User: The target is an archaeal riboflavin kinase: MRLRGKVASGLGVGRYYISREGYRRQFSERLGLDPIPGTLNLKLDRPFVLDDSDPDSIRIEGFIEEGRSFGACICRPVRIGGIRGAIVRPERTSYSATLLELVAPVNLREALGLSDGDEVEVVLEGPGDKERRR

The starting design is an 88-residue minibinder: NKELIKEIDVLADELMKVVAEGKDKKLAKKLIKKIAKLIRYVKRNGGTDDDLSEIVFIILGKAEKYGIHDMNEVEKVLDQISEEVMEN

Folding the sequences together gives this model.
Amino acid sequence: MRLRGKVASGLGVGRYYISREGYRRQFSERLGLDPIPGTLNLKLDRPFVLDDSDPDSIRIEGFIEEGRSFGACICRPVRIGGIRGAIVRPERTSYSATLLELVAPVNLREALGLSDGDEVEVVLEGPGDKERRR
Amino acid sequence: NKELIKEIDVLADELMKVVAEGKDKKLAKKLIKKIAKLIRYVKRNGGTDDDLSEIVFIILGKAEKYGIHDMNEVEKVLDQISEEVMEN
């Protein structure tokens, strides 16, 4: 499955959230991913929301850190320009279905030469694709 | 961009107070739009990732000041601001 959207920049909130030890540990343990702090945001051409029942969706559990409660996220492994990353959807997000957040182990803007408004394609990894490639 | 960030600080204080009280959703939306407008101006005036991080920490600090410890509630506010910034 392929998603297409345009790069957008907001407040950069992902830098704060992805730097939390509770999220970072689970990205490593559950996705085998060590994302840099930050997200790449896309305005999608068509609505898309991760389905919690999808077998390729991976849950990151909520936690408490320094007296603050952090929520669960639903994640899906993807490739962006051949780079392995993940879609991250906070369980209680208020974002529209046309907004997508991506994490990756490298800065995607730099690695792919992206600026706001540039079109990007995201390839979702399916259960069959992973099993075939193992 | 220091002057703009000080103005954002004042508005963020008012916003998180209104959010914590939970009585005036119309005012909260208005404040979110004002803050988003200032953030767009910061970005247009050469605002760095460090400037944006400072703004995020200001908002987080105001949330704590007014007793908002559920990060889902804070995240809803931050997401609304971010979405408003991205729409323009």

Where does it sit?

Expert: Mainly through helices 3 and 4, it covers the target's Ala8 to Leu11 loop, the helix bearing Arg15, Tyr16 and Tyr17, the Arg68 to Phe70 strand, and the Arg92 to Ser96 loop. All structures and binding outcomes here are computed rather than measured.

User: What does E64F do in the binder's helix 3?

Expert: Predicted affinity stays about level. Phe64 gives up the salt bridge to target Arg68 and only grazes that residue, so the bridge seems dispensable. The start remains the running best.

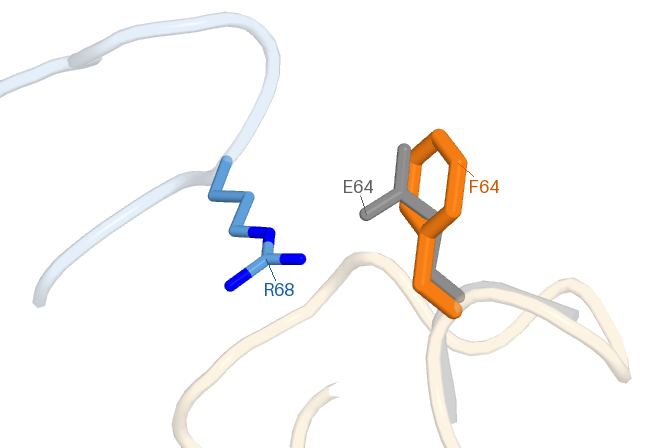
E64F beside target Arg68, with the old side chain gray, the new one orange and target residues blue. Throughout, dashed lines are the polar contacts of just the one model drawn; some don't hold up in repeat predictions, and the text doesn't count them.

User: And E75R, in helix 4?

Expert: Predicted affinity rises sharply. Glu75 lay against target Tyr17 and Pro90. Arg75 rests on target Val13 and Tyr17, makes a backbone hydrogen bond to Tyr17, and forms a salt bridge with target Glu101. Replacing a negative charge with a positive one near that glutamate probably explains the gain. This mutant becomes the running best.

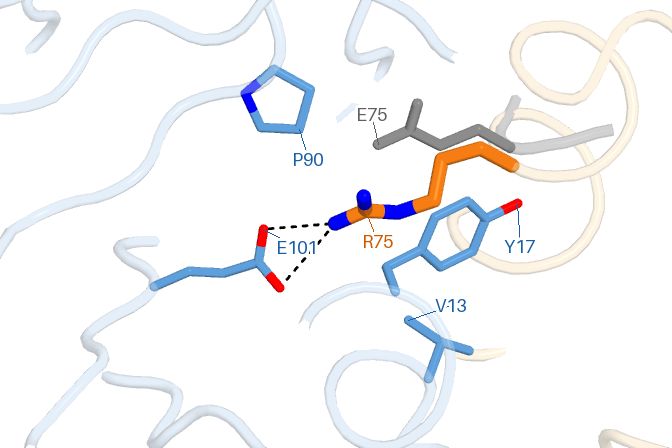
E75R with target Val13, Tyr17, Pro90 and Glu101.

User: What about S53M with L60F, both in helix 3?

Expert: This mutant is predicted to bind worse and is dropped. Met53 leans on target Arg15, which serine hardly reached, and Phe60 meets target Tyr16 as leucine did. Binder Arg75 loses its backbone hydrogen bond to target Tyr17, but neither substitution can be singled out.

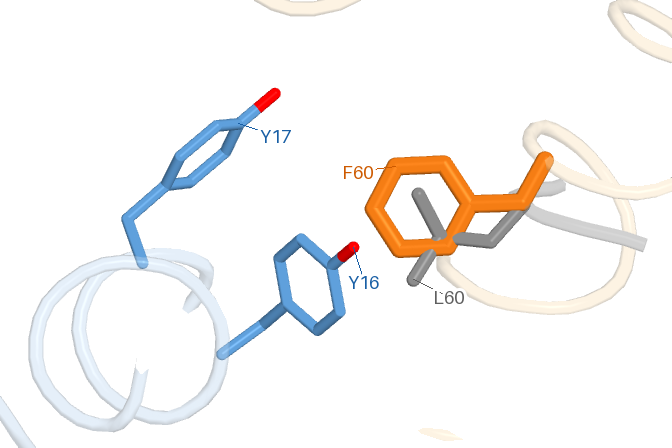
L60F with target Tyr16 and Tyr17.

User: How does D49A with M71L fare?

Expert: Predicted affinity falls, so neither is kept. Position 49, in helix 3, only brushes target Arg15 either way. In helix 4, Leu71 loses methionine's packing against target Tyr16 and Ser69 and its backbone hydrogen bond to target Tyr17, making it the likelier cause.

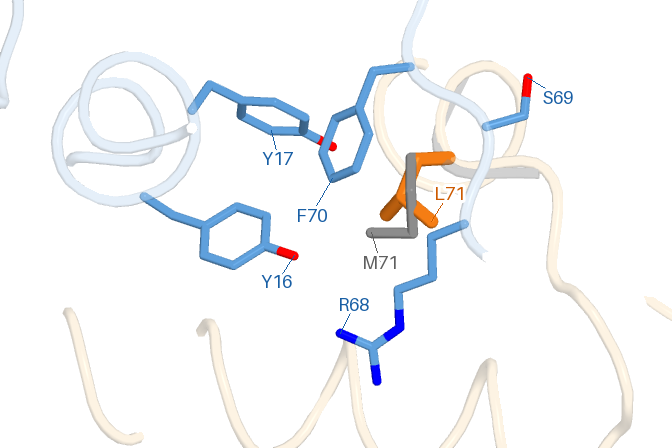
M71L with target Tyr16, Tyr17, Arg68, Ser69 and Phe70.

User: And D50Y, in helix 3?

Expert: Expected affinity hardly moves, and the running best stands. Asp50's salt bridge to target Arg15 disappears, and tyrosine finds no lasting partner. New contacts elsewhere, including a bridge from binder Asp70 to target Arg92, may compensate.

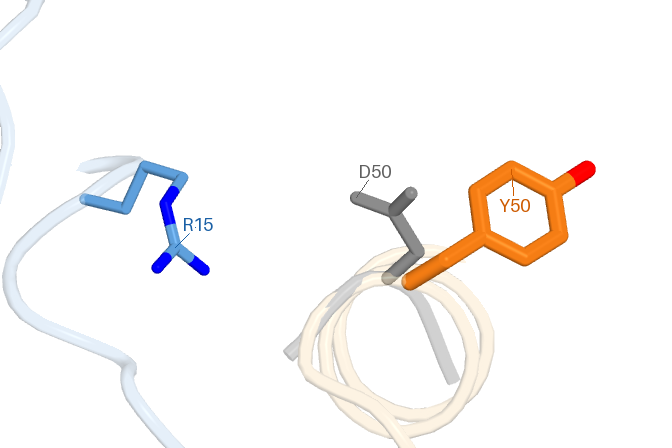
D50Y beside target Arg15.

User: What about D70N, in the loop before helix 4?

Expert: It is predicted to bind about as well and is not kept. Both side chains merely skim target Ser69, so the charge appears to matter little in this design.

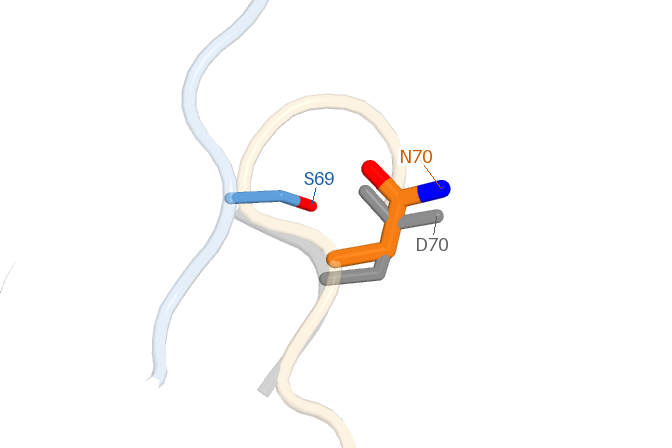
D70N beside target Ser69.

User: What happens with V56I and E83Q together?

Expert: Predicted affinity is essentially unchanged, as is the running best. In helix 3, Ile56 retains target Leu11 and also reaches Val13. In helix 4, Gln83 stays against target Tyr95, adding contact with Leu99 and a hydrogen bond to the Ser96 backbone. Binder Ile81 loses contact with target Leu11.

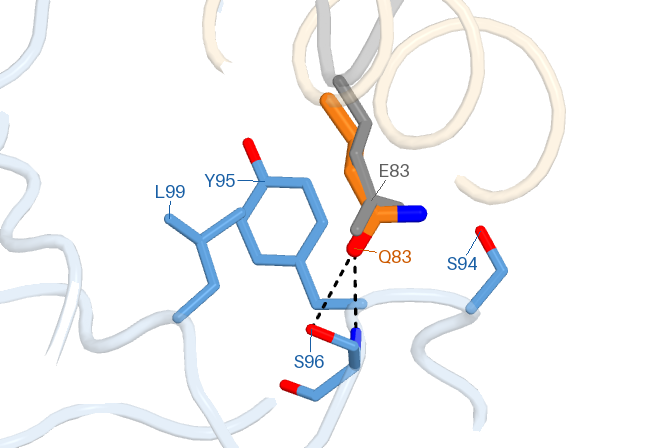
E83Q with target Ser94, Tyr95, Ser96 and Leu99.

User: And E83Q alone?

Expert: This substitution is expected to enhance affinity, and it joins E75R in the running best. Gln83 again adds target Leu99 and the Ser96 backbone to its Tyr95 contact. A neutral amide can donate hydrogen bonds and is easier to bury than a carboxylate, which may suit this spot. V56I apparently offset the benefit earlier.

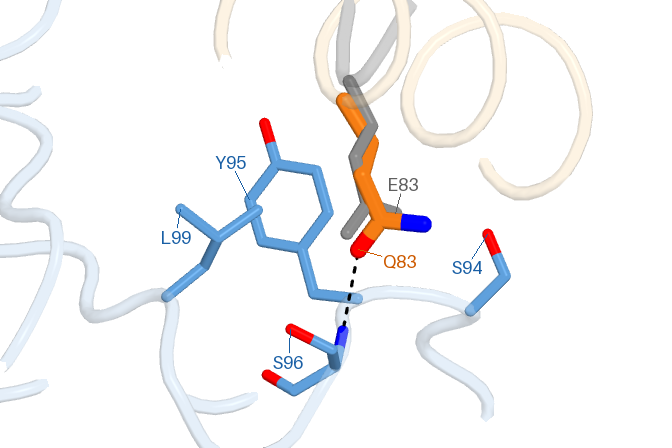
E83Q among target Ser94, Tyr95, Ser96 and Leu99.

User: What about V56I with R75L?

Expert: The mutant is predicted to bind far worse and is discarded. Ile56 touches target Leu11 as valine did. Leu75 still lies against target Tyr17 and Pro90, but loses the backbone hydrogen bond to Tyr17 and the Glu101 salt bridge. Hydrophobic contact seems a poor replacement for that charge pair, though Ile56 may contribute.

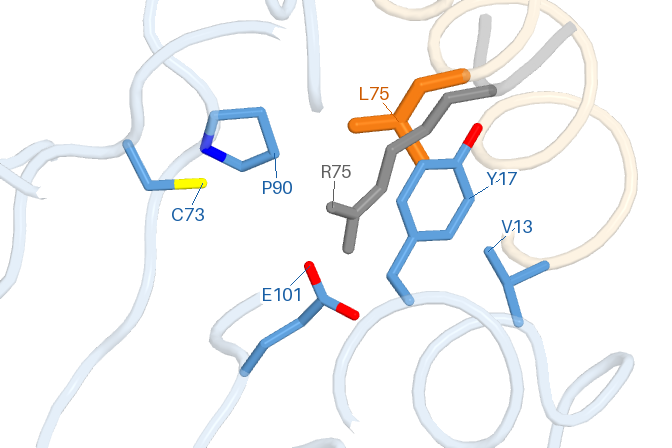
R75L with target Val13, Tyr17, Pro90 and Glu101.

User: What does M71L do by itself?

Expert: It is expected to reduce affinity, so Met71 stays. Leucine retains target Arg68, Phe70 and the backbone pairing with Ser69, but again loses the Tyr16 and Ser69 packing and the Tyr17 hydrogen bond. Unbranched, flexible methionine probably spans the target's helix and strand more easily.

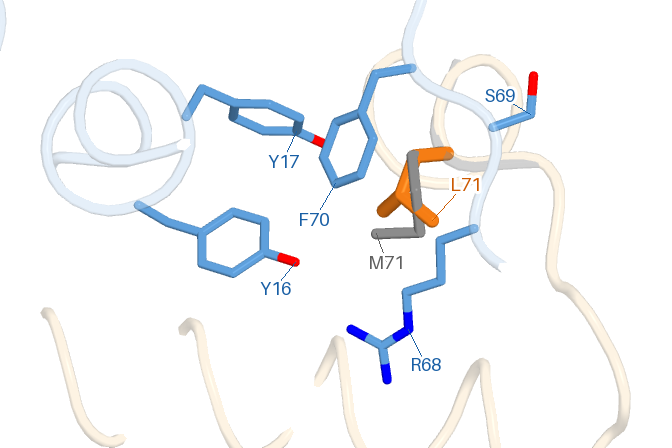
M71L among target Tyr16, Tyr17, Arg68, Ser69 and Phe70.

User: And R75S with V85E, both in helix 4?

Expert: Predicted affinity falls steeply, and neither is kept. Ser75 hydrogen-bonds to target Tyr17 but lacks arginine's packing and its bridge to target Glu101. Glu85 only skims target Ser9 and Gly10, whereas valine sat against Gly10. Both losses could matter.

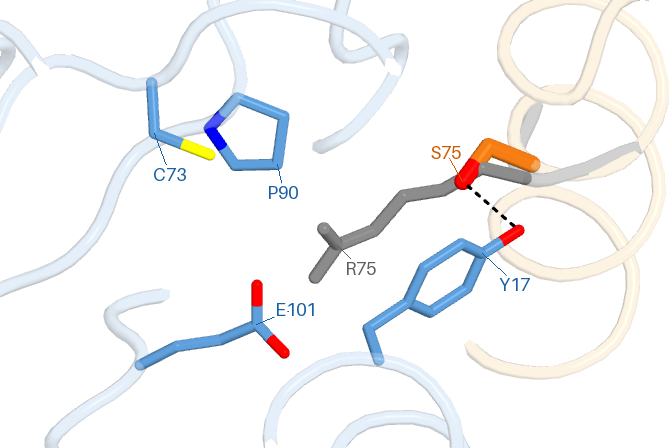
R75S with target Tyr17, Cys73, Pro90 and Glu101.

User: How about F57Q with R75E?

Expert: This pair is expected to reduce affinity greatly and is dropped. In helix 3, Gln57 largely loses phenylalanine's contact with target Tyr16. Glu75 still touches target Tyr17 and Pro90 but cannot pair with Glu101. Reversing the earlier arginine gain probably accounts for much of the fall.

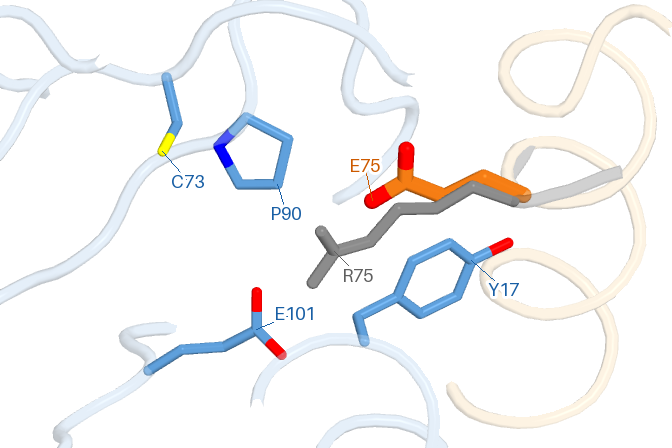
R75E with target Tyr17, Cys73, Pro90 and Glu101.

User: And I39L, in helix 2?

Expert: Predicted binding is comparable, and Ile39 stays. Either hydrophobic side chain rests against target Leu11. Some contacts lapse elsewhere, including binder Asp79's hydrogen bond to target Thr93, without evident cost.

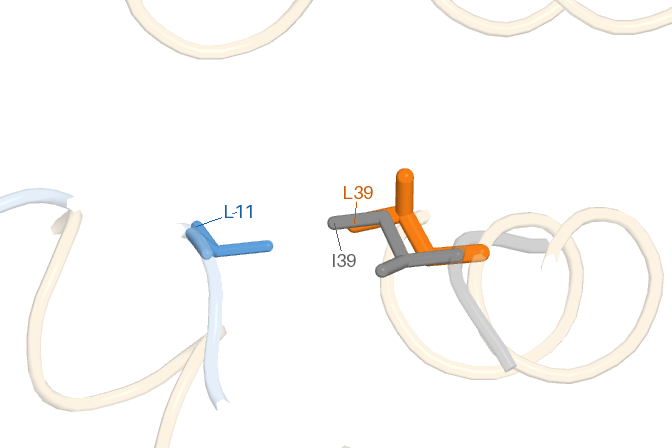
I39L beside target Leu11.

User: What about the neighbors R75E and K76R?

Expert: The mutant is predicted to bind much worse, so the running best stands. Glu75 preserves the packing on target Tyr17 and Pro90 and the backbone hydrogen bond to Tyr17, yet loses the Glu101 bridge. Arg76 keeps lysine's backbone hydrogen bond to target Ser94. An arginine next door apparently cannot stand in for Arg75.

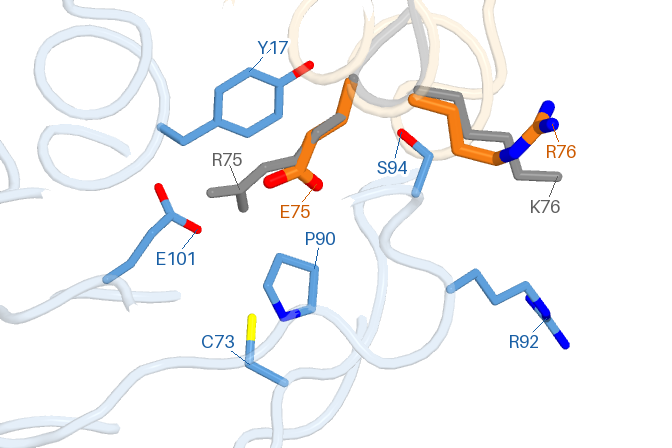
R75E and K76R with target Tyr17, Pro90, Arg92, Ser94 and Glu101.

User: And S53E with M71E?

Expert: Predicted affinity falls, and both are discarded. Glu53 gains a salt bridge to target Arg15, and Glu71 one to target Arg68. However, position 71 loses target Tyr16 and Tyr17, and neither it nor binder His69 still pairs with the target's Ser69 backbone. Those losses plausibly outweigh the new bridges.

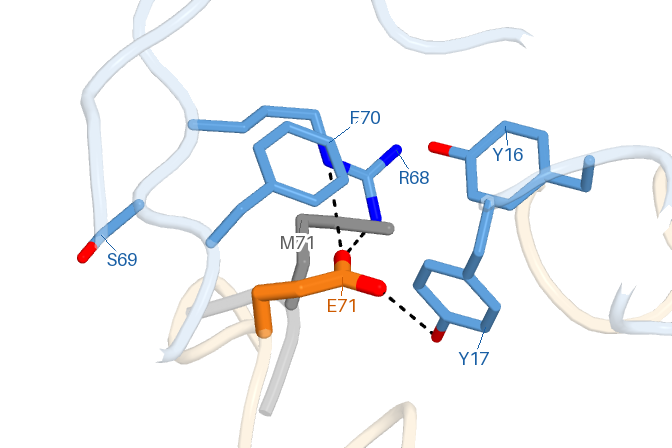
M71E with target Tyr16, Tyr17, Arg68, Ser69 and Phe70.

User: How does V56Y with E64Q do?

Expert: Expected affinity is much the same, so neither is adopted. Tyr56 extends beyond target Leu11 to Gly12, Val13 and Tyr16, while Gln64 trades the salt bridge with target Arg68 for a hydrogen bond. Binder Ile39 loses target Leu11. These effects may be small or may cancel.

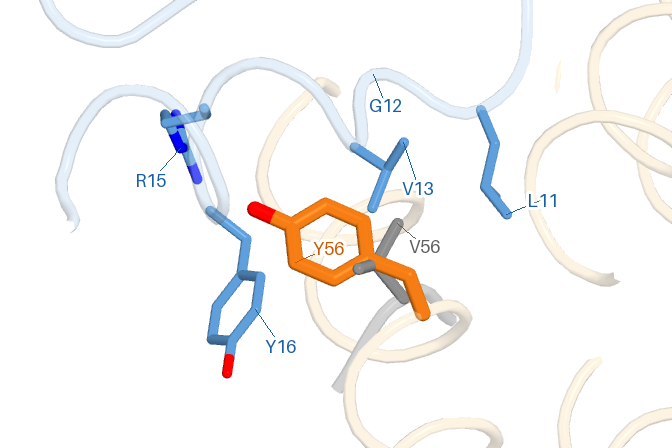
V56Y with target Leu11, Gly12, Val13 and Tyr16.

User: And N72S with K76V, in helix 4?

Expert: This mutant is predicted to bind better and becomes the running best. Ser72 stays against target Arg92 but loses asparagine's hydrogen bond to the target's Gly71 backbone. Lys76 held a positive charge near Arg92, whereas valine packs against it and retains the backbone hydrogen bond to target Ser94. Binder Asp70 also gains a salt bridge with Arg92. Relief of repulsion is a plausible reason, though neither substitution is tested alone.

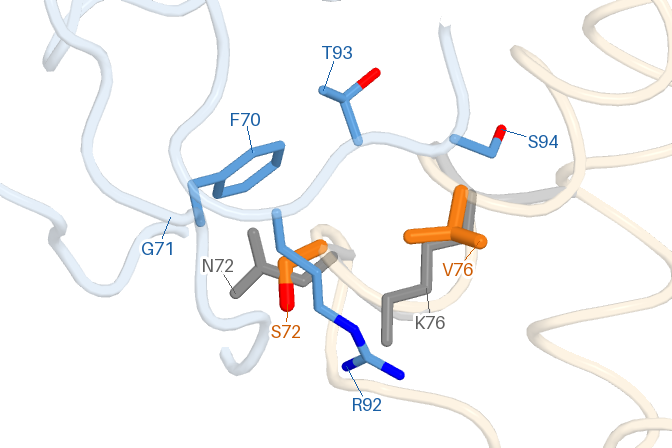
N72S and K76V with target Gly71, Arg92 and Ser94.

User: Which design is best overall?

Expert: The mutant carrying N72S, E75R, K76V and E83Q, which is predicted to bind far better than the start: NKELIKEIDVLADELMKVVAEGKDKKLAKKLIKKIAKLIRYVKRNGGTDDDLSEIVFIILGKAEKYGIHDMSEVRVVLDQISQEVMEN

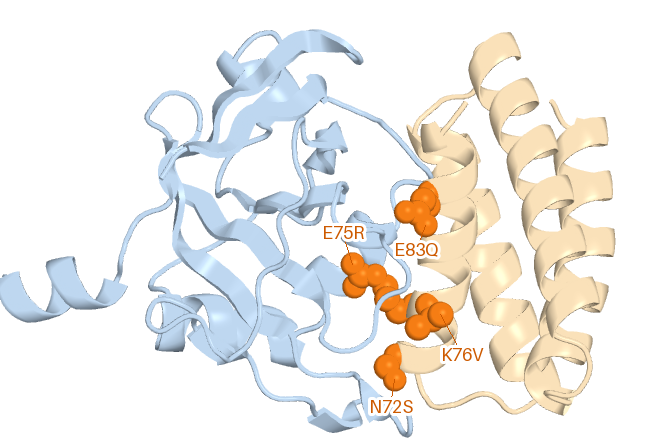
The final complex, with the target pale blue, the binder pale orange and side chains differing from the start as orange spheres.

User: What does this target want from a binder?

Expert: The predictions chiefly favor a well-matched helix 4: arginine at 75 to reach target Glu101, methionine at 71 to span target Tyr16 and the Ser69 strand, and neutral glutamine at 83 beside target Tyr95, Ser96 and Leu99. Near target Arg92, they favor the small, uncharged pair Ser72 and Val76.

Hydrophobic binder residues 39, 55 and 56 cover target Leu11, while 57 and 60 meet target Tyr16, but mutants with added bulk at 56 or 60 show no predicted gain. Salt bridges to target Arg15 and Arg68 each appear optional. The predictions argue against leucine or glutamate at binder position 71 and, most strongly, against mutants that give up Arg75.